# Minibinder variants against a DUF2935 domain-containing protein

The target is a DUF2935 domain-containing protein from Bacillales.

Target sequence: MPDAIIDENVFFLKIMADHAKFIGHLLDPSERKLVEQAREFSQEFDTLMFQAIDLSSMRPQSQTHPLLSQFVDENRVSVKSLRDFKKTARDLIEQCRIKSIIHPLLADHVFREAERFLFILDMFDRSLSGMKVNKKEILF

Starting binder, a 65-residue minibinder with three helices: MSEEYKKYYKAHPGRAKKVFKLLKEHIEFLEEYKGKDGEHNEFQKEMTKALIKVIEILKKMLKKK

This is the structural model for those sequences.
């Protein structure tokens, strides 16, 4: 379980970093604020990806479970911010309010992959916390 | 997409070339993914198909003069 969680995080964090690079390079340079944001996201997710790789190199010990839980929480915050940025970019592209050659298919898919990663992170968080079905929900 | 944006990328072939290299490397990364969840593997196959389509569209767009 912890090894699978780390491997999935490395994979999706790489994807997030790559998406930020695509967006930044496909925006017209005059979109300075959006280009800067994309660059910052790319650096943030490169850093997170390397942190995930470092965690994967640790041997499984009881101490690594708390670190992994905290890391998943940190990833969720960062991915949510990137997902929101991707949604904003997609909306601007659809409204023709952004100077870019970001194809609508690319804008949609990078957003959907961020949403998929958030879903996966939620599943990981439940698994790491020893996820328990709420007795109130079961009785309904 | 704006025609003004297309003119920029046609005038800056080095930038376009870098984007195509990054997209190609990304696709290769996705194709090597062998996750343990079949649903996630299928999702990534769909993403790869979409990115290949986008690359072909961008190549056609930037190739024309």
């Amino acid at each position: 379980m912890p090894d699978a969680i780390i491997d999935e995080n490395v994979f999706f964090l790489k994807i997030m970093a790559d998406h930020a690079k695509f967006i930044g390079h496909l925006l017209d340079p005059s979109e300075r604020k959006l280009v800067e944001q994309a660059r910052e996201f790319s650096q943030e997710f490169d850093t997170l990806m390397f942190q995930a790789i470092d965690l994967s190199s640790m041997r499984p010990q009881s101490q690594t479970h708390p670190l992994l839980s905290q890391f998943v929480d940190e990833n969720r915050v960062s991915v949510k911010s990137l997902r929101d940025f991707k949604k904003t970019a997609r909306d601007l592209i659809e409204q023709c309010r952004i100077k870019s050659i970001i194809h609508p298919l690319l804008a949609d898919h990078v957003f959907r992959e961020a949403e998929r990663f958030l879903f996966i992170l939620d599943m990981f968080d439940r698994s790491l916390s020893g996820m328990k079905v709420n007795k109130k929900e079961i009785l309904f | 997409m704006s025609e003004e944006y297309k003119k920029y990328y046609k005038a800056h072939p080095g930038r376009a070339k870098k984007v195509f290299k990054l997209l190609k490397e990304h696709i290769e990364f996705l194709e090597e993914y062998k996750g343990k969840d079949g649903e996630h593997n299928e999702f990534q196959k769909e993403m790869t198909k979409a990115l290949i389509k986008v690359i072909e569209i961008l190549k056609k767009m930037l190739k024309k003069k």

The site is mostly helical. It includes hydrophobic target residues (F11, I15, F22, L26, L105, L106), polar and charged ones (K14, D18, H25, H109, E113, R116), and loops carrying D28 and I101. All structures and outcomes here are model predictions, and none comes from experiment.

Mutations are always in the binder. Each variant is made from, and compared with, the template: the best design up to that point.

## Helix 2 and its neighbours

The predicted effect of K18Q/H26K on affinity is detrimental. Binder H26 lies against target I15, D18 and F22 and hydrogen-bonds to D18. Lysine forms a salt bridge with D18 but loses I15, while binder Q18 gives up target H25. The added charge may be a poor substitute for a fitted ring, though either mutation could be responsible.

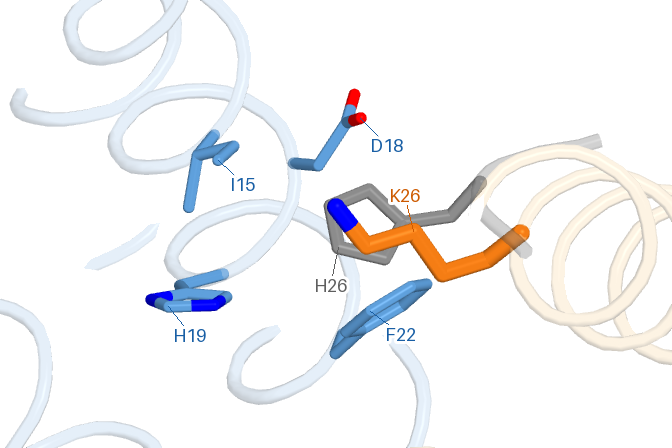
H26K near target I15, D18, H19 and F22, with the old side chain gray, the new one orange and target residues blue. Dashes in these pictures mark polar contacts in a single prediction; some don't hold up in repeat predictions, and the text doesn't count them.

Carrying R15T/L22G/F29Y, the binder is expected to attach about as firmly as the template, which is retained. Binder T15 loses the arginine's hydrogen bonds to the target backbone, and G22 gives up most packing on target F22 and H25. Binder Y29 keeps target F11 and K14 and adds I15, so gains and losses may cancel.

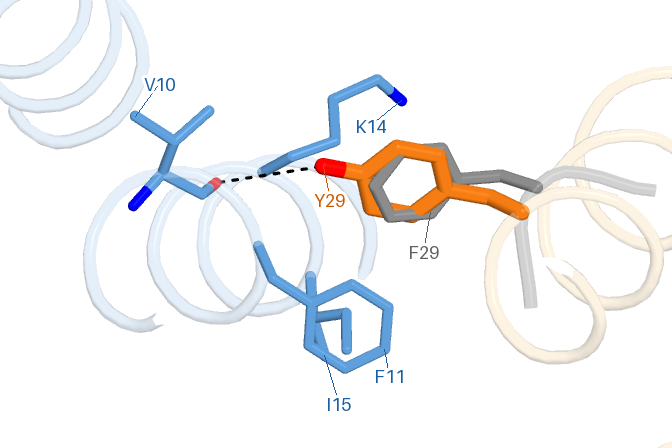
F29Y beside target V10, F11, K14 and I15.

R15N/Y33H/V54L is predicted to outperform the template and replaces it. Binder N15 makes no lasting contact, H33 keeps target F11 but loses the hydrogen bond to E8, and L54 moves from target L105 and L106 to L26. The pose shifts, and binder H40 gains a hydrogen bond to target E113. A better overall fit is plausible, but no single contact explains it.

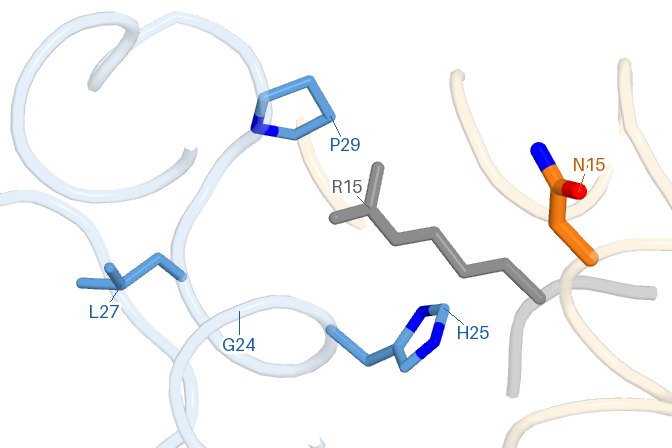
R15N near target G24, H25, L27 and P29.

## Helix 3 and the amino terminus

For F43M/A50L/L54V, the computed effect on affinity is beneficial, and this becomes the template. Binder A50 only grazes target L106, whereas leucine reaches L105, L106 and H109, probably filling spare room. Binder M43 keeps the phenylalanine's contacts with target H109, R112 and E113 and adds a backbone hydrogen bond to H109. Binder V54 stays on target L26, and M47 gains V110.

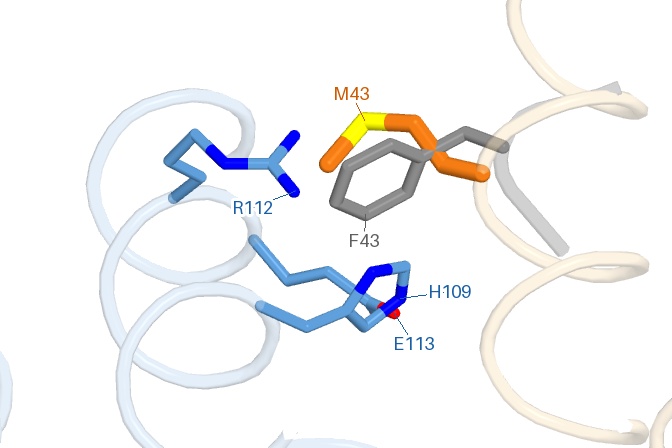
F43M against target H109, R112 and E113.

With M1L/L23F, the binder is predicted to attach less firmly. Binder M1 rests on target I101, while leucine merely brushes S100. Binder F23 keeps target F22 and adds L26, so the extra aromatic contact does not offset whatever the pair costs.

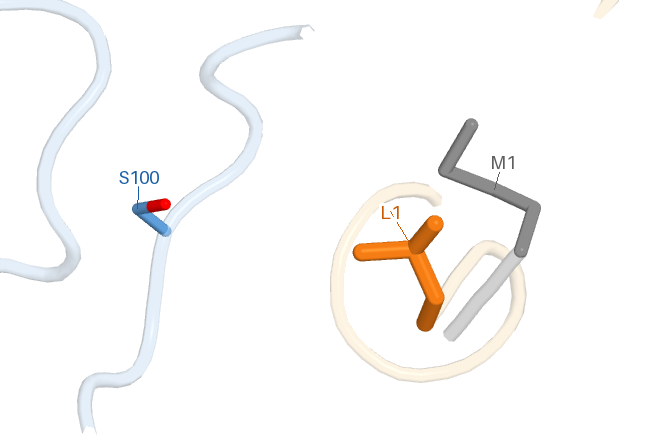
M1L near target S100, with the old binder laid onto the new pose.

M47Y/L50V/L58V is modelled to perform worse than the template. Binder M47 contacts target F22, L106, H109 and V110; tyrosine keeps only H109 and adds L105. The shorter valines lose their partners: target L105, L106 and H109 for position 50, and I101 for position 58. The pose shifts, and thinner hydrophobic packing along helix 3 is a likely cause of the decline.

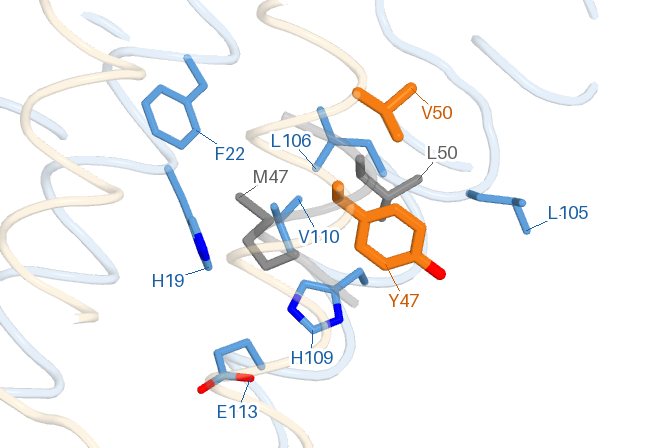
M47Y and L50V among target H19, F22, L105, L106, H109, V110 and E113.

Essentially no effect on affinity is expected from H40N/M47E, and the template stands. Binder E47 trades the methionine's hydrophobic contacts for hydrogen bonds to target H19 and H109, which may compensate despite the like charge of nearby E113. Binder N40 packs against target F12 and hydrogen-bonds to R116, which the histidine hardly reached.

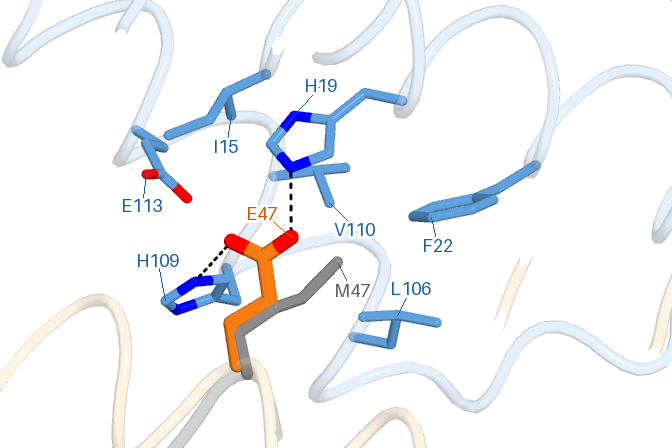
M47E among target I15, H19, F22, L106, H109, V110 and E113.

Carrying M1Y/L58F, the binder is predicted to hold the target less firmly. Both positions touch target I101 before and after, so the contacts leave the decline unexplained.

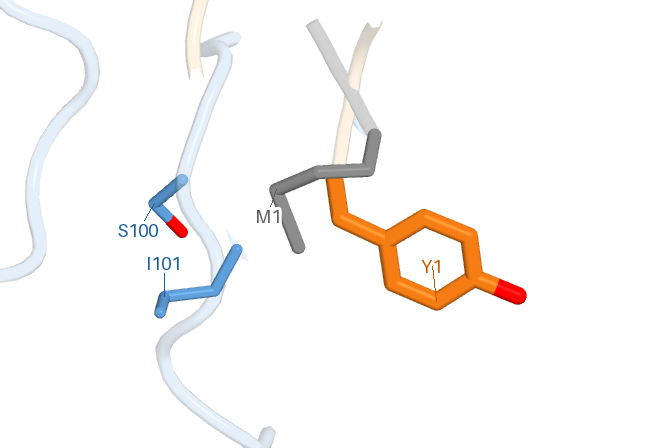
M1Y beside target S100 and I101.

## Helix 1 and the central interface

Y8I/K18Q/F29E is predicted to perform far worse than the template. Binder E29 forms a salt bridge with target K14, but loses the ring's packing on F11 and sits near the like-charged D18. Binder I8 loses target P29, although Q18 gains H25. Replacing hydrophobic contact with a carboxylate beside another acid is a plausible cost, and several helix 3 contacts also disappear.

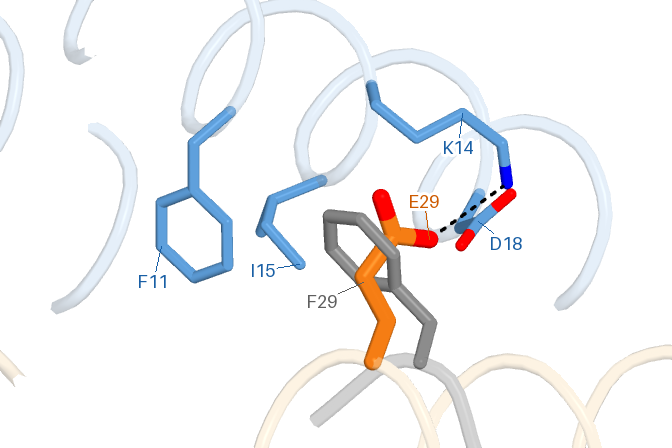
F29E near target F11, K14, I15 and D18.

The modelled effect of V19Q/M47K on affinity is strongly detrimental. Binder K47 abandons target F22, L106 and V110 for a salt bridge with E113, close to the positive R116. Binder Q19 moves from target H25 to L26 and hydrogen-bonds to the backbone of I101 and H103, and the pose shifts. Unlike glutamate, lysine gains no hydrogen bonds to the target histidines, which may leave its lost packing uncompensated.

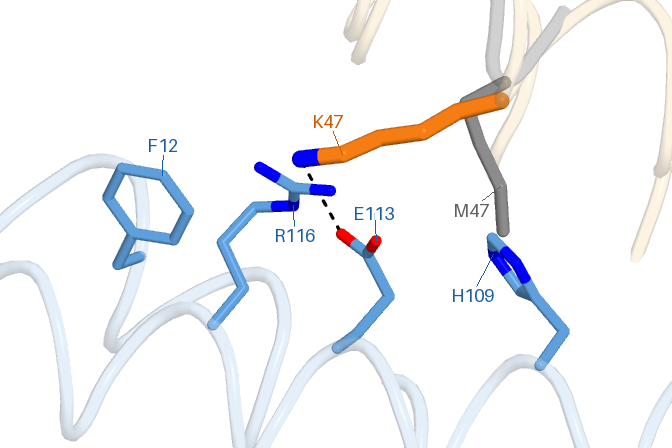
M47K near target F12, H109, E113 and R116, with the old binder laid onto the new pose.

With Y9I/V54L, the binder is expected to attach more firmly, and both mutations are carried forward. Binder L54 spans target L26 and I101, where valine reached only L26. Binder I9 loses the tyrosine's hydrogen bond to the backbone of target H25, while E4 gains contact with target K99. The longer leucine may bridge the hydrophobic patch better, though it is not tested alone.

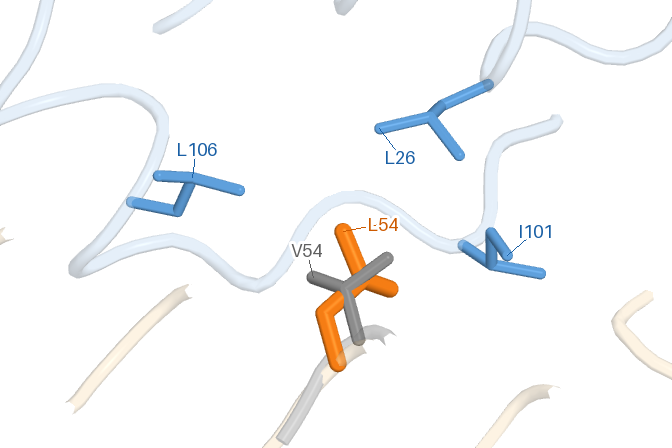
V54L near target L26, I101 and L106.

## Edges and centre of the interface

M1L/A11E/L23F is computed to underperform the template. Binder E11 places a negative charge near target D28, where alanine made no contact. Binder L1 loses a marginal contact with target K99, and E4 loses its salt bridge to that lysine. Binder F23 adds target L106 to F22. Repulsion may contribute, but M1L/L23F also fared worse without A11E.

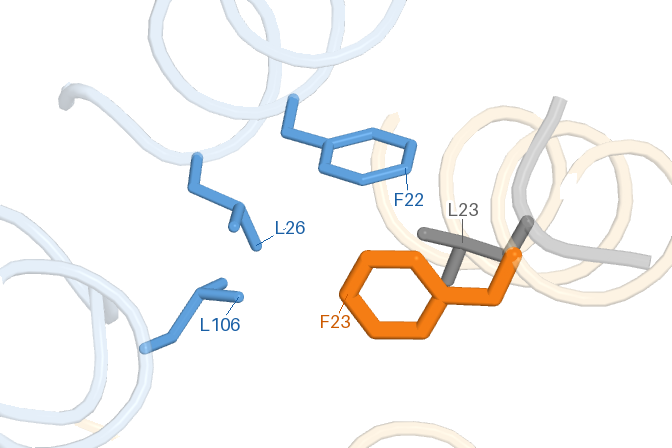
L23F among target F22, L26 and L106.

H12L/D37R has a detrimental predicted effect on affinity. Reversing the charge at binder position 37 exchanges a salt bridge with target R116 for one with E8, plus contact with F11. Binder L12 only skims target H25, and Y5 loses its hydrogen bond to that residue's backbone. The original charge pairing may suit this pose better.

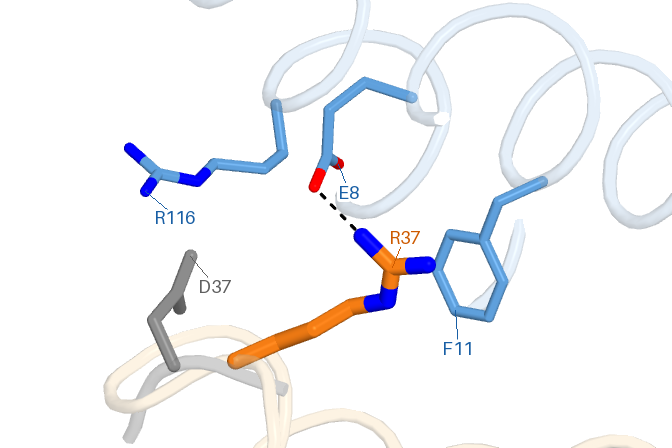
D37R near target E8, F11 and R116.

Carrying L22K/F29V/M43Y, the binder is predicted to attach far less firmly. No reliable pose emerges, so the new contacts are unknown. In the template, binder L22 lies against target K21 and H25, F29 against F11, K14 and I15, and M43 against R112, E113 and R116. Disturbing three separate patches at once may be too much.

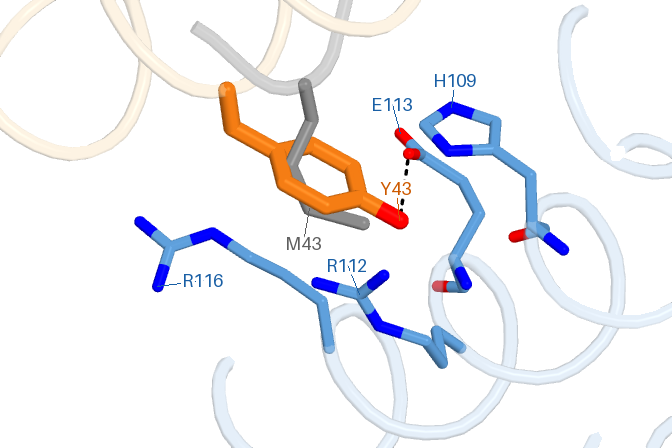
M43Y with target H109, R112, E113 and R116.

E39H/M47E/K65S is expected to perform on par with the template and is not adopted. Binder E47 again exchanges hydrophobic packing for hydrogen bonds to target H19 and H109. Binder H39 loses the salt bridge to target R116, and position 65 stays off the interface. This second neutral result suggests that position 47 tolerates a polar residue that engages both histidines.

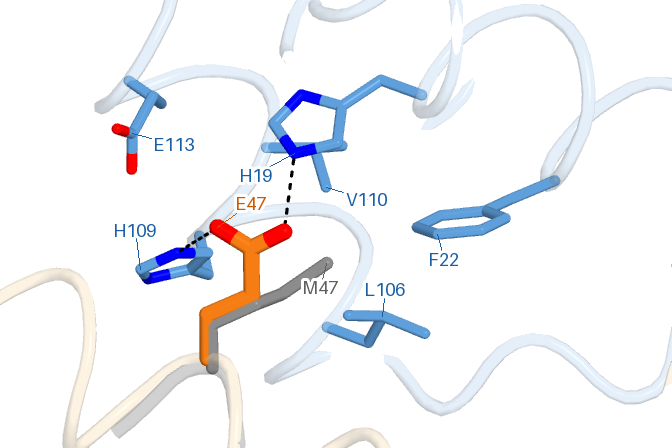
M47E among target H19, F22, L106, H109, V110 and E113.

The computed effect of M1Y/F29Y/M47H on affinity is strongly detrimental. Binder H47 only grazes the methionine's partners, target F22, L106, H109 and V110. Binder Y29 loses target I15, while Y1 gains S100 and I101. Because F29Y appeared earlier in a neutral variant, poor filling at position 47 is the likelier cause, although M1Y also featured in an earlier decline.

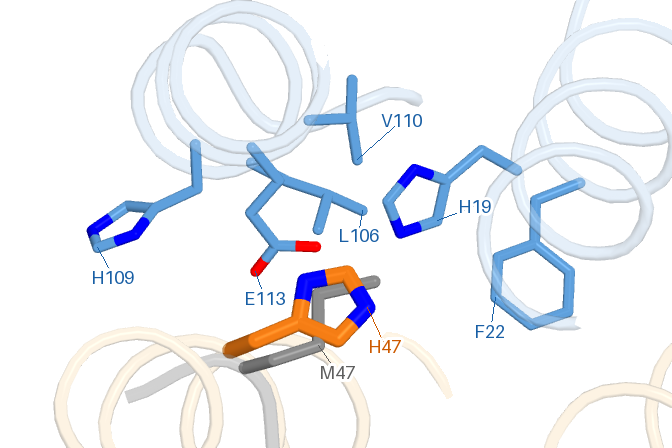
M47H among target H19, F22, L106, H109, V110 and E113.

With F29L/E39K/H40F, the binder is predicted to attach about as firmly, leaving the template unchanged. Binder L29 keeps target F11 and K14 but loses I15, and K39 replaces a salt bridge to target R116 with a like-charge approach. Binder F40 keeps target F11 and F12 and adds E113 and R116, possibly balancing those losses.

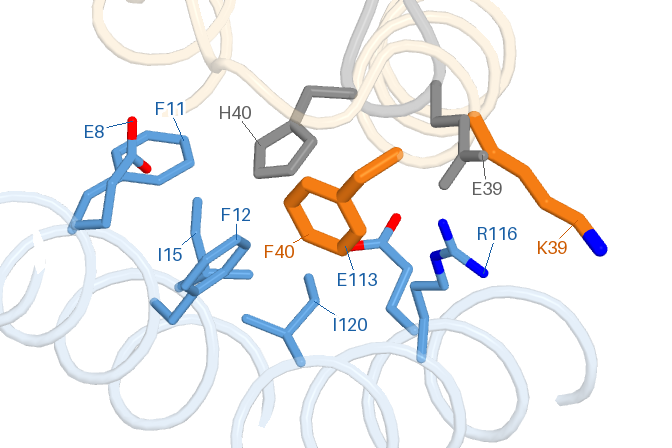
H40F and E39K near target E8, F11, F12, I15, E113, R116 and I120.

## What the target wants from a binder

The best design carries Y9I/R15N/Y33H/F43M/A50L/V54L. It is predicted to bind far better than the start, with a confidently modelled interface.

Final sequence: MSEEYKKYIKAHPGNAKKVFKLLKEHIEFLEEHKGKDGEHNEMQKEMTKLLIKLIEILKKMLKKK

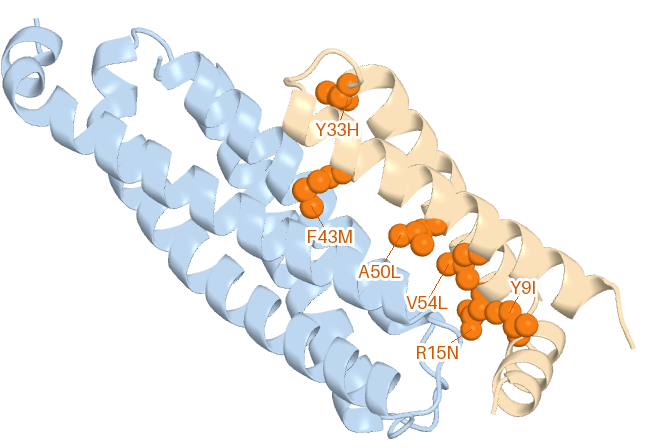
The final complex, with the target pale blue, the binder pale orange and side chains that differ from the start as orange spheres.

Mutations were always combined, so preferences at single positions are inferences. The predictions favor a hydrophobic stripe along binder helix 3: M43 against target R112, E113 and R116; M47 against F22, L106, H109 and V110; L50 against L105, L106 and H109; and leucines at 54 and 58 against I101. Position 54 also accepts valine. Position 47 tolerates glutamate, whereas tyrosine, lysine and histidine appear only in poorer variants.

On binder helix 2, they favor keeping H26 beside target D18, L23 on target F22, and an aromatic residue or leucine at 29 over target F11. At the edges, binder Y5 lies on target H25 and I101, and D37 pairs with target R116.

The predictions argue against shortening binder positions 50 and 58, replacing M1, enlarging L23, reversing the charge at 37, or adding acids at 11 and 29 near target D28 and D18. Every variant in which a mutated residue forms a new salt bridge fares worse, so they give no support to trading a well-packed side chain for a charge pair.